# Side-chain choices for a minibinder against YdaF

The target is the putative ribosomal N-acetyltransferase YdaF.

Target sequence: MDISIDLSNITLETDRLLLRPWQEADLNDLYEYASVEGVGERAGWRHHQSIEESKAILQSFISGKNVFALVYKENNKVIGSLGLHRSWANDDSNYADLTVKEIGYVLSKDYWGKGLMPEAVKEVIRFCFKECNLDAVTIGHFTFNNQSRRVIEKCGFRFVKNSEFYAKHLEVTYDDMKYILFKEDSDLI

Starting binder: MELLRVRVRWEQDGEIKTATVEVSIEELLRKAVTVPISEGIDLEVVYTKTGNVLATLYIEGLPPYIGYAPWDPDKDREVSVKLYNVKDYYRR

Co-folded model of the target and the binder:
């Protein structure tokens, strides 16, 4: 079962990160990481080609209220995004009764390899289970994205199935892998 | 004054919609150009550093639609751009 989670008044904090709503002032930071080739492509979108493109995306993040800005506390810079979206599990009869959301994220290339995304994802999992009372959280990655696979495994997700993702704007089909983490399993960690 | 005809196409509420605007090529090479389509609907057109026309459709109260297509300003006087809802396009 899909539910609406409004993040517009929510702030989460980890050792190195602040997770907060997007703001108009975040435009330049968004453009900086989203315009780097290889960042969005791992999530199924082409890197931003102009600041005007980033402006449109930022407006969607602000109005949609389901995506966090990831702020690196050391320099107060927005270095990525983490959203709570409708899950693949909502379309699977085996999981129809679960209250569930799907995590999607992007991190600036300059900040890869530092354990920042597992840090953020673990805090969001806690928020989803403790404060939103979800039954499960889901995630996925394209098969070529081994970095995302490692993040997913470090956070305790269980592989469920292979699937396909059609990126309409690119007219490309990606091979996709889908994962789930149940609330009761996370309580053991 | 040379004009670029920008034709855009998008799907909204299960229906295919189209619009065509004309923009000054000279102006587009210098800055983003915004053209009203109708009340509450504007089309923003940008020439990118990568050689594309980027078109963004702003509909009041809705997430934007966006898309891009290659454009050669020396040769092309028409460009067609397929637009996608930003929420579907940048979901991951």
């Amino acid at each position: 079962m899909d539910i609406s989670i409004d993040l517009s008044n929510i702030t989460l904090e980890t050792d190195r990160l602040l997770l907060r709503p997007w703001q108009e002032a975040d435009l330049n930071d968004l453009y900086e990481y989203a315009s780097v080739e290889g960042v969005g492509e791992r999530a199924g979108w082409r890197h931003h080609q102009s600041i005007e493109e980033s402006k449109a995306i930022l407006q969607s993040f602000i109005s949609g209220k389901n995506v966090f800005a990831l702020v690196y506390k050391e320099n107060n810079k927005v270095i990525g995004s983490l959203g709570l979206h409708r899950s693949w599990a909502n379309d699977d009869s085996n999981y129809a009764d679960l209250t569930v959301k799907e995590i999607g994220y992007v991190l600036s290339k300059d900040y890869w390899g530092k354990g920042l995304m597992p840090e953020a994802v673990k805090e969001v999992i806690r928020f989803c289970f403790k404060e939103c009372n979800l039954d499960a959280v889901t995630i996925g990655h394209f098969t070529f994205n081994n970095q995302s696979r490692r993040v997913i495994e470090k956070c305790g997700f269980r592989f469920v199935k292979n699937s396909e993702f059609y990126a309409k704007h690119l007219e490309v089909t990606y091979d996709d892998m889908k994962y789930i983490l149940f609330k009761e399993d996370s309580d053991l960690i | 004054m040379e004009l670029l005809r920008v034709r855009v196409r998008w799907e909204q509420d299960g229906e295919i919609k189209t619009a065509t605007v004309e923009v000054s090529i000279e102006e587009l090479l210098r800055k983003a150009v915004t053209v009203p389509i109708s009340e509450g609907i504007d089309l923003e057109v940008v020439y990118t550093k990568t050689g594309n026309v980027l078109a963004t459709l702003y509909i009041e109260g809705l997430p934007p639609y966006i898309g891009y297509a290659p454009w050669d300003p020396d040769k092309d006087r028409e460009v067609s751009v397929k637009l996608y809802n930003v929420k579907d396009y940048y979901r991951r």

All structures here are predicted, and every change in binding is a computational model's judgment of them, not a measurement.

## Step 1: R91D

Binder R91, in the C-terminal loop, only grazes target H85 and R86. The predicted effect of aspartate is neutral, so the starting sequence remains the working design. D91 still brushes target H85, while binder R92 loses contact with target A43. Position 91 is probably too loosely engaged for its charge to matter.

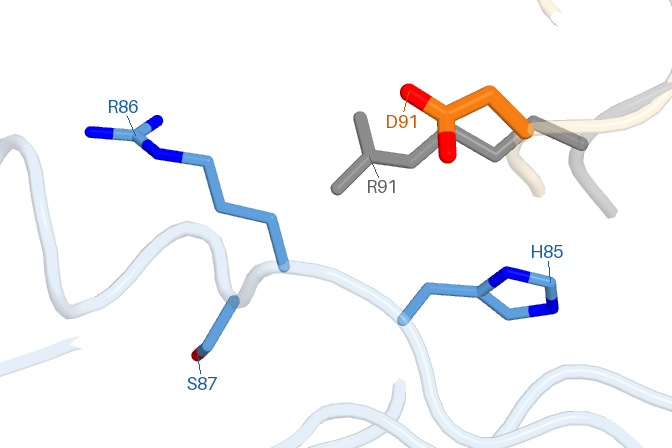
Binder R91D, with the old side chain in gray, the new one in orange, and target H85, R86 and S87 in blue. Throughout, dashed lines are the polar contacts of just the one model drawn; only those that persist from model to model count as bonds in the text.

## Step 2: E44D+Y68T

Binder E44, on strand 4, forms a salt bridge with target K55, and Y68, on strand 6, rests against target R46. Together these mutations have a negative predicted effect and are dropped. D44 finds no stable partner, and T68 only skims target R46, Q49 and E53. Both replacements may be too short, though their shares of the loss can't be separated.

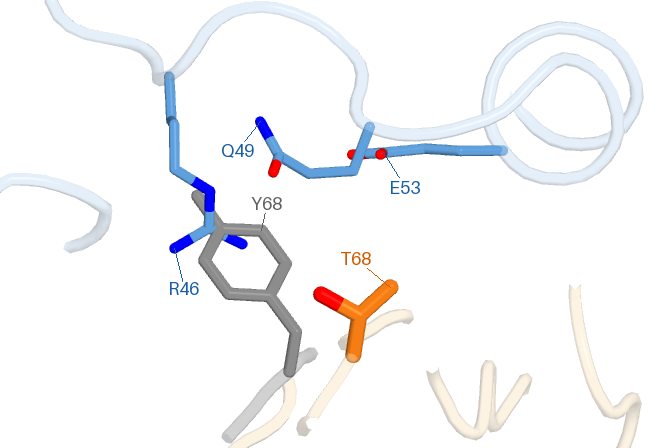
Binder Y68T with target R46, Q49 and E53.

## Step 3: Y58M

On binder strand 5, Y58 lies against target Q59. Methionine comes out neutral in the prediction and is not kept. M58 makes no lasting contact, and the binder shifts, moving its I66 from target E53 to A56 and bringing its T48 against target E52. These new contacts may offset the lost one.

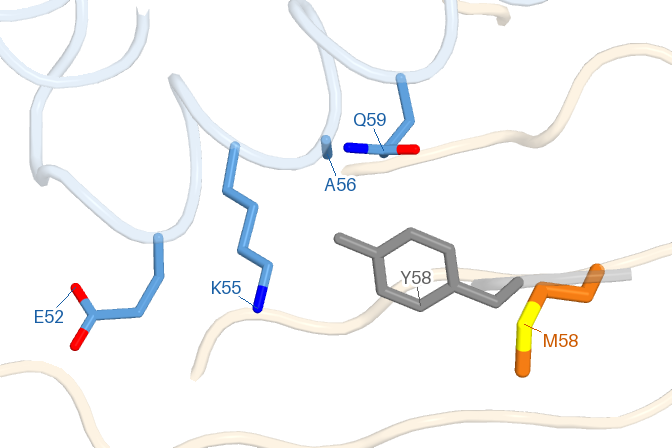
Binder Y58M with target E52, K55, A56 and Q59.

## Step 4: L54Y

Binder L54, also on strand 5, sits against target E53. With tyrosine, the predicted effect is negative, so leucine stays. The variant can't be placed reliably on the target, leaving crowding by the larger ring as only a guess.

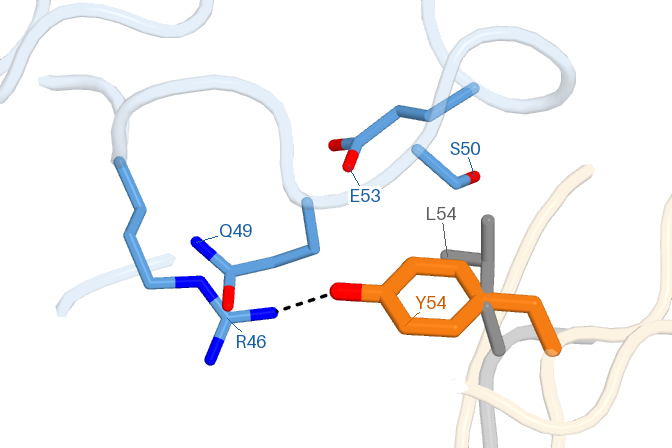
Binder L54Y with target R46, Q49, S50 and E53.

## Step 5: Y90V

Binder loop residue Y90 nestles against target W45, H48 and I57. Valine has a strongly negative predicted effect and is discarded. No dependable binding arrangement emerges, but a small branched side chain plausibly can't span this aromatic and hydrophobic patch as tyrosine does.

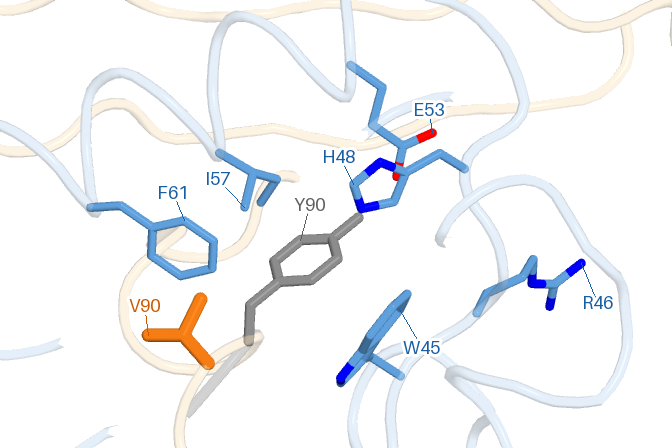
Binder Y90V with target residues including W45, H48, I57 and F61.

## Step 6: Y84A+R92E

Binder Y84, on strand 7, leans on target K168 and H169. The binder's last residue, R92, contacts target A43 and F142 and pairs with D176, close to the target's like-charged K178. The predicted effect is negative, and neither mutation is kept. Both new residues lack steady contacts, and binder R91 takes over the salt bridge to target D176. Lost packing at either site could be responsible.

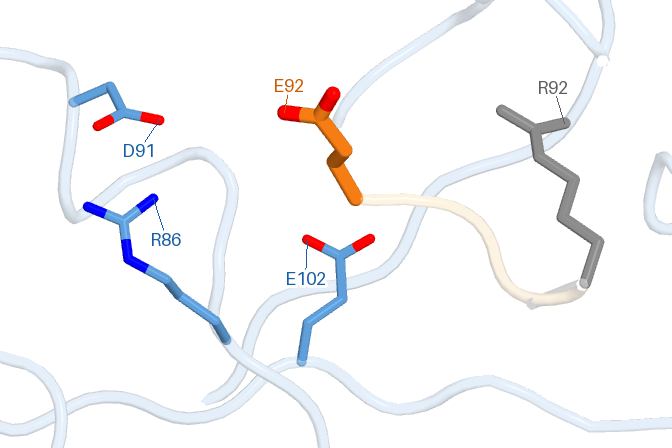
Binder R92E with target R86, D91 and E102, the old binder overlaid on the new pose.

## Step 7: E44L

This mutation removes the charge from binder E44, the partner of target K55. The predicted effect is strongly negative, so glutamate stays. The modelled complex is too uncertain to read contacts from. Leucine may simply be a poor match for this charged stretch of target helix.

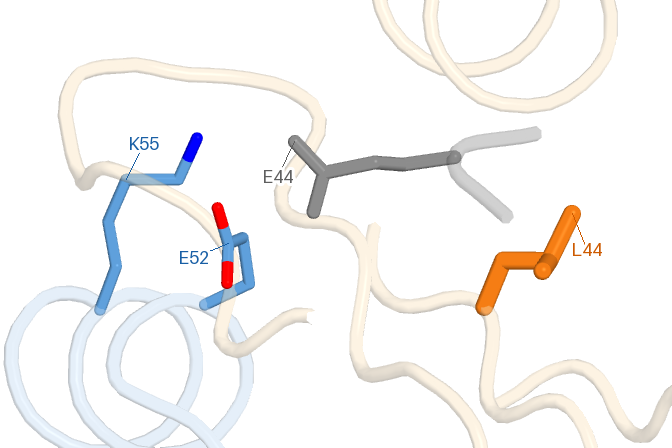
Binder E44L, overlaid on the earlier design's pose, with target E52 and K55.

## Step 8: L54Y+K82E

Binder L54 contacts target E53, while K82, on strand 7, just reaches target E171. For this pair the predicted effect is negative, leaving the working design unchanged. Y54 lies against target Q49 and E53, and E82 has no steady partner, possibly because target E171 repels it. L54Y is already unfavorable alone, so K82E need not be to blame.

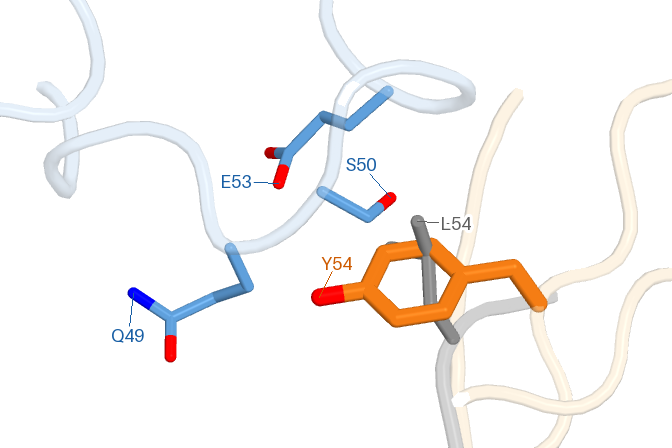
Binder L54Y with target Q49, S50 and E53.

## Step 9: Y58M+Y68Q

Two binder tyrosines change: Y58, which meets target Q59, and Y68, which meets target R46. A large negative predicted effect rules the pair out. The binder's placement is uncertain. Since Y58M alone is neutral, suspicion falls on Y68Q, or on losing both rings at once.

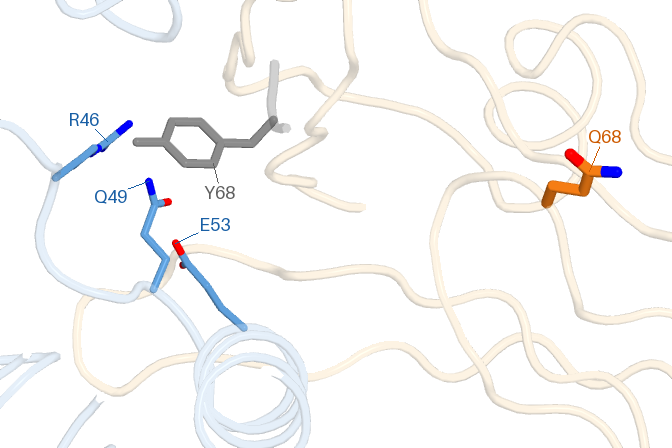
Binder Y68Q, overlaid on the earlier design's pose, with target R46, Q49 and E53.

## Step 10: Y84Q

Binder Y84, the ring against target K168 and H169, now changes alone. Glutamine's predicted effect is negative, and tyrosine is retained. There is no trustworthy pose to inspect, but a flexible amide probably covers the lysine chain and histidine ring less well than a flat aromatic does.

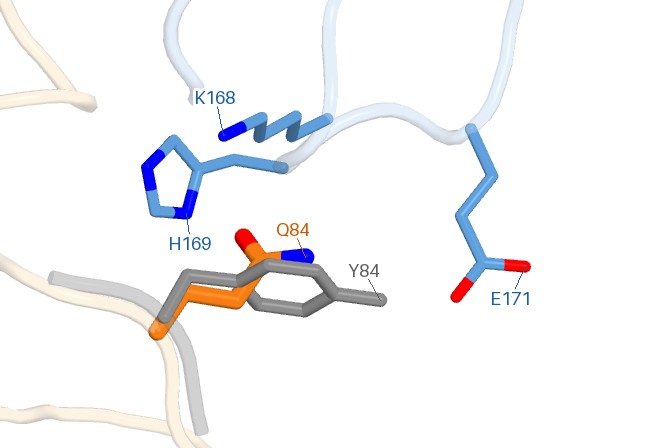
Binder Y84Q with target K168, H169 and E171.

## Step 11: R91S

Serine replaces binder R91, with its glancing contacts to target H85 and R86. The predicted effect is neutral, and the working design keeps arginine. S91 merely brushes target F165. As with aspartate, this suggests the side chain contributes little here.

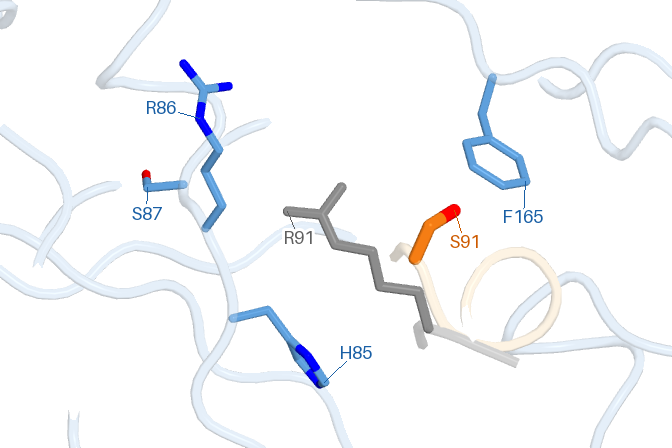
Binder R91S with target H85, R86, S87 and F165.

## Step 12: Y68R

Binder Y68, alongside target R46, becomes arginine. The mutation is negative in its predicted effect and is set aside. R68 gains a salt bridge to target E53 but puts positive charge beside target R46. Repulsion may contribute, though the feature shared with the threonine and glutamine variants is loss of the ring, a good stacking surface for arginine.

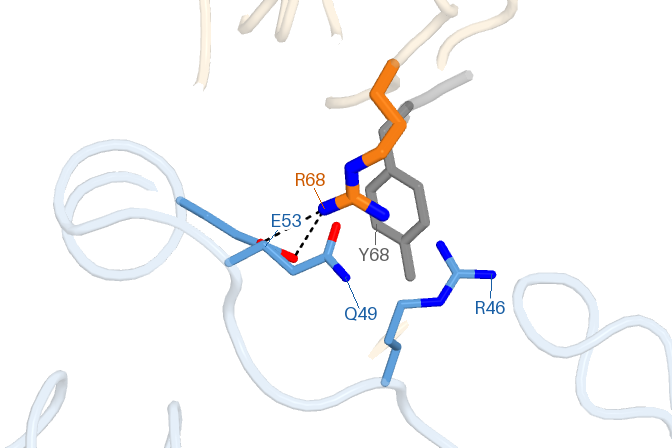
Binder Y68R with target R46, Q49 and E53.

## Step 13: Y68N+Y89T

Binder Y68 contacts target R46, and Y89, in the terminal loop, contacts target H169. Replacing both gives a negative predicted effect, so the tyrosines stay. The complex is not modelled with confidence. The result fits a preference for a ring at 68 but says little about Y89T alone.

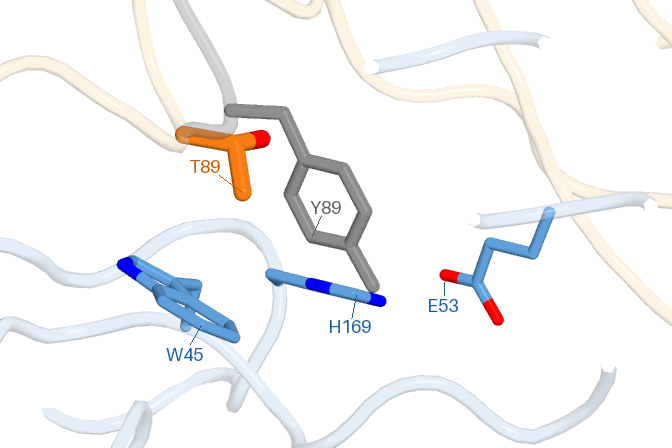
Binder Y89T with target W45, E53 and H169.

## Step 14: T50E+R92H

Binder loop residue T50 hydrogen-bonds to target Q49, while binder R92 touches target A43 and F142 and bridges to D176 near K178. The predicted effect is positive, and both mutations enter the working design. E50 hydrogen-bonds to target H47 while resting against Q49. H92 lightly touches target W45, which binder Y90 no longer lies against. Glutamate's longer reach may help, as may removing a positive charge near target K178, but neither mutation is tested alone.

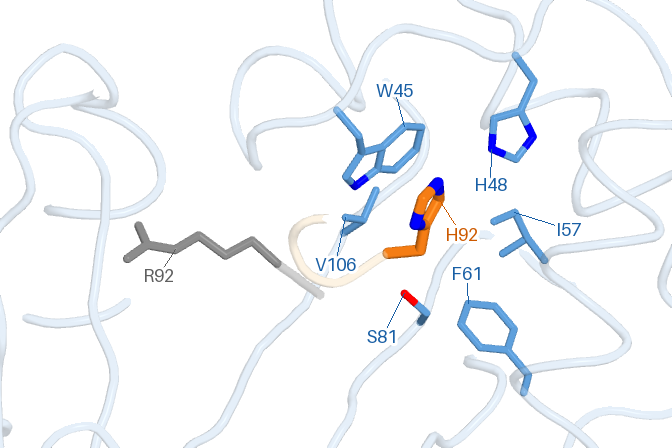
Binder R92H with target residues including W45, H48 and F61, the old binder overlaid on the new pose.

## Step 15: T56I

Binder T56, on strand 5, makes only faint contact with target A56. Isoleucine has a strongly positive predicted effect and joins the working design. I56 presses against target E52. Like threonine, it is β-branched and suits a strand, but its larger nonpolar surface probably covers the glutamate's carbon chain better. The gain comes even though binder E44 trades its salt bridge with target K55 for a spot near the like-charged E52, and binder V86 loses target S60.

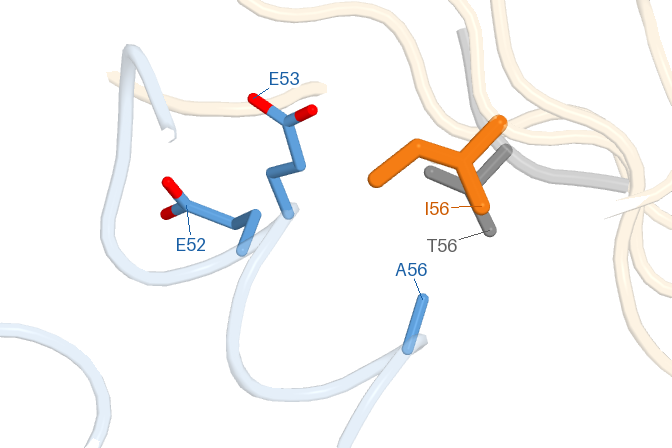
Binder T56I with target E52, E53 and A56.

## T50E+T56I+R92H: what the target wants

The best design overall carries these three mutations. Its complex is modelled confidently, and its predicted binding is far better than the start's.

Final binder: MELLRVRVRWEQDGEIKTATVEVSIEELLRKAVTVPISEGIDLEVVYTKEGNVLAILYIEGLPPYIGYAPWDPDKDREVSVKLYNVKDYYRH

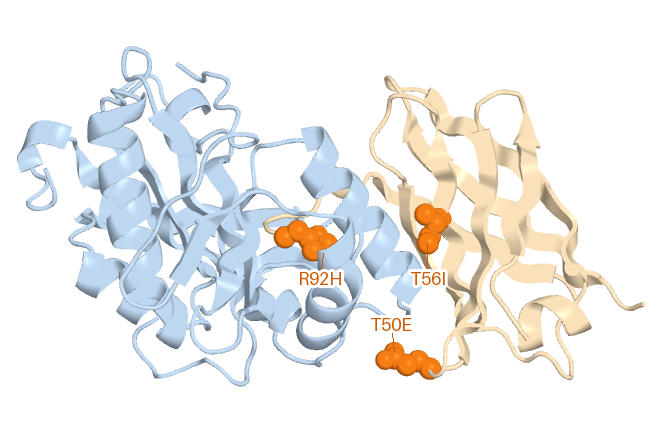
The final complex, with the target pale blue, the binder pale orange, and the T50E, T56I and R92H side chains as orange spheres.

Against the target helix bearing E52 and E53, the predictions favor aliphatic side chains on the binder's strands: V46, L54 and I56. Beside the target's H47 and Q49 loop, they favor hydrogen-bonding groups, supplied by binder T48, E50 and N52. E50's benefit is seen only together with binder H92, which ends up against target W45 and F61.

They also favor binder tyrosines at 68, against target R46, and at 84, against target K168 and H169. Binder Y90 and E44 look worth keeping, although both are tested only before their original contacts change. Position 91 tolerates substitution in the starting design, but binder R91 pairs with target E102 in the final model, so that freedom may not carry over.

The predictions argue against tyrosine at binder position 54, leucine at 44, arginine at 68, and trading the rings at 68, 84 or 90 for smaller side chains.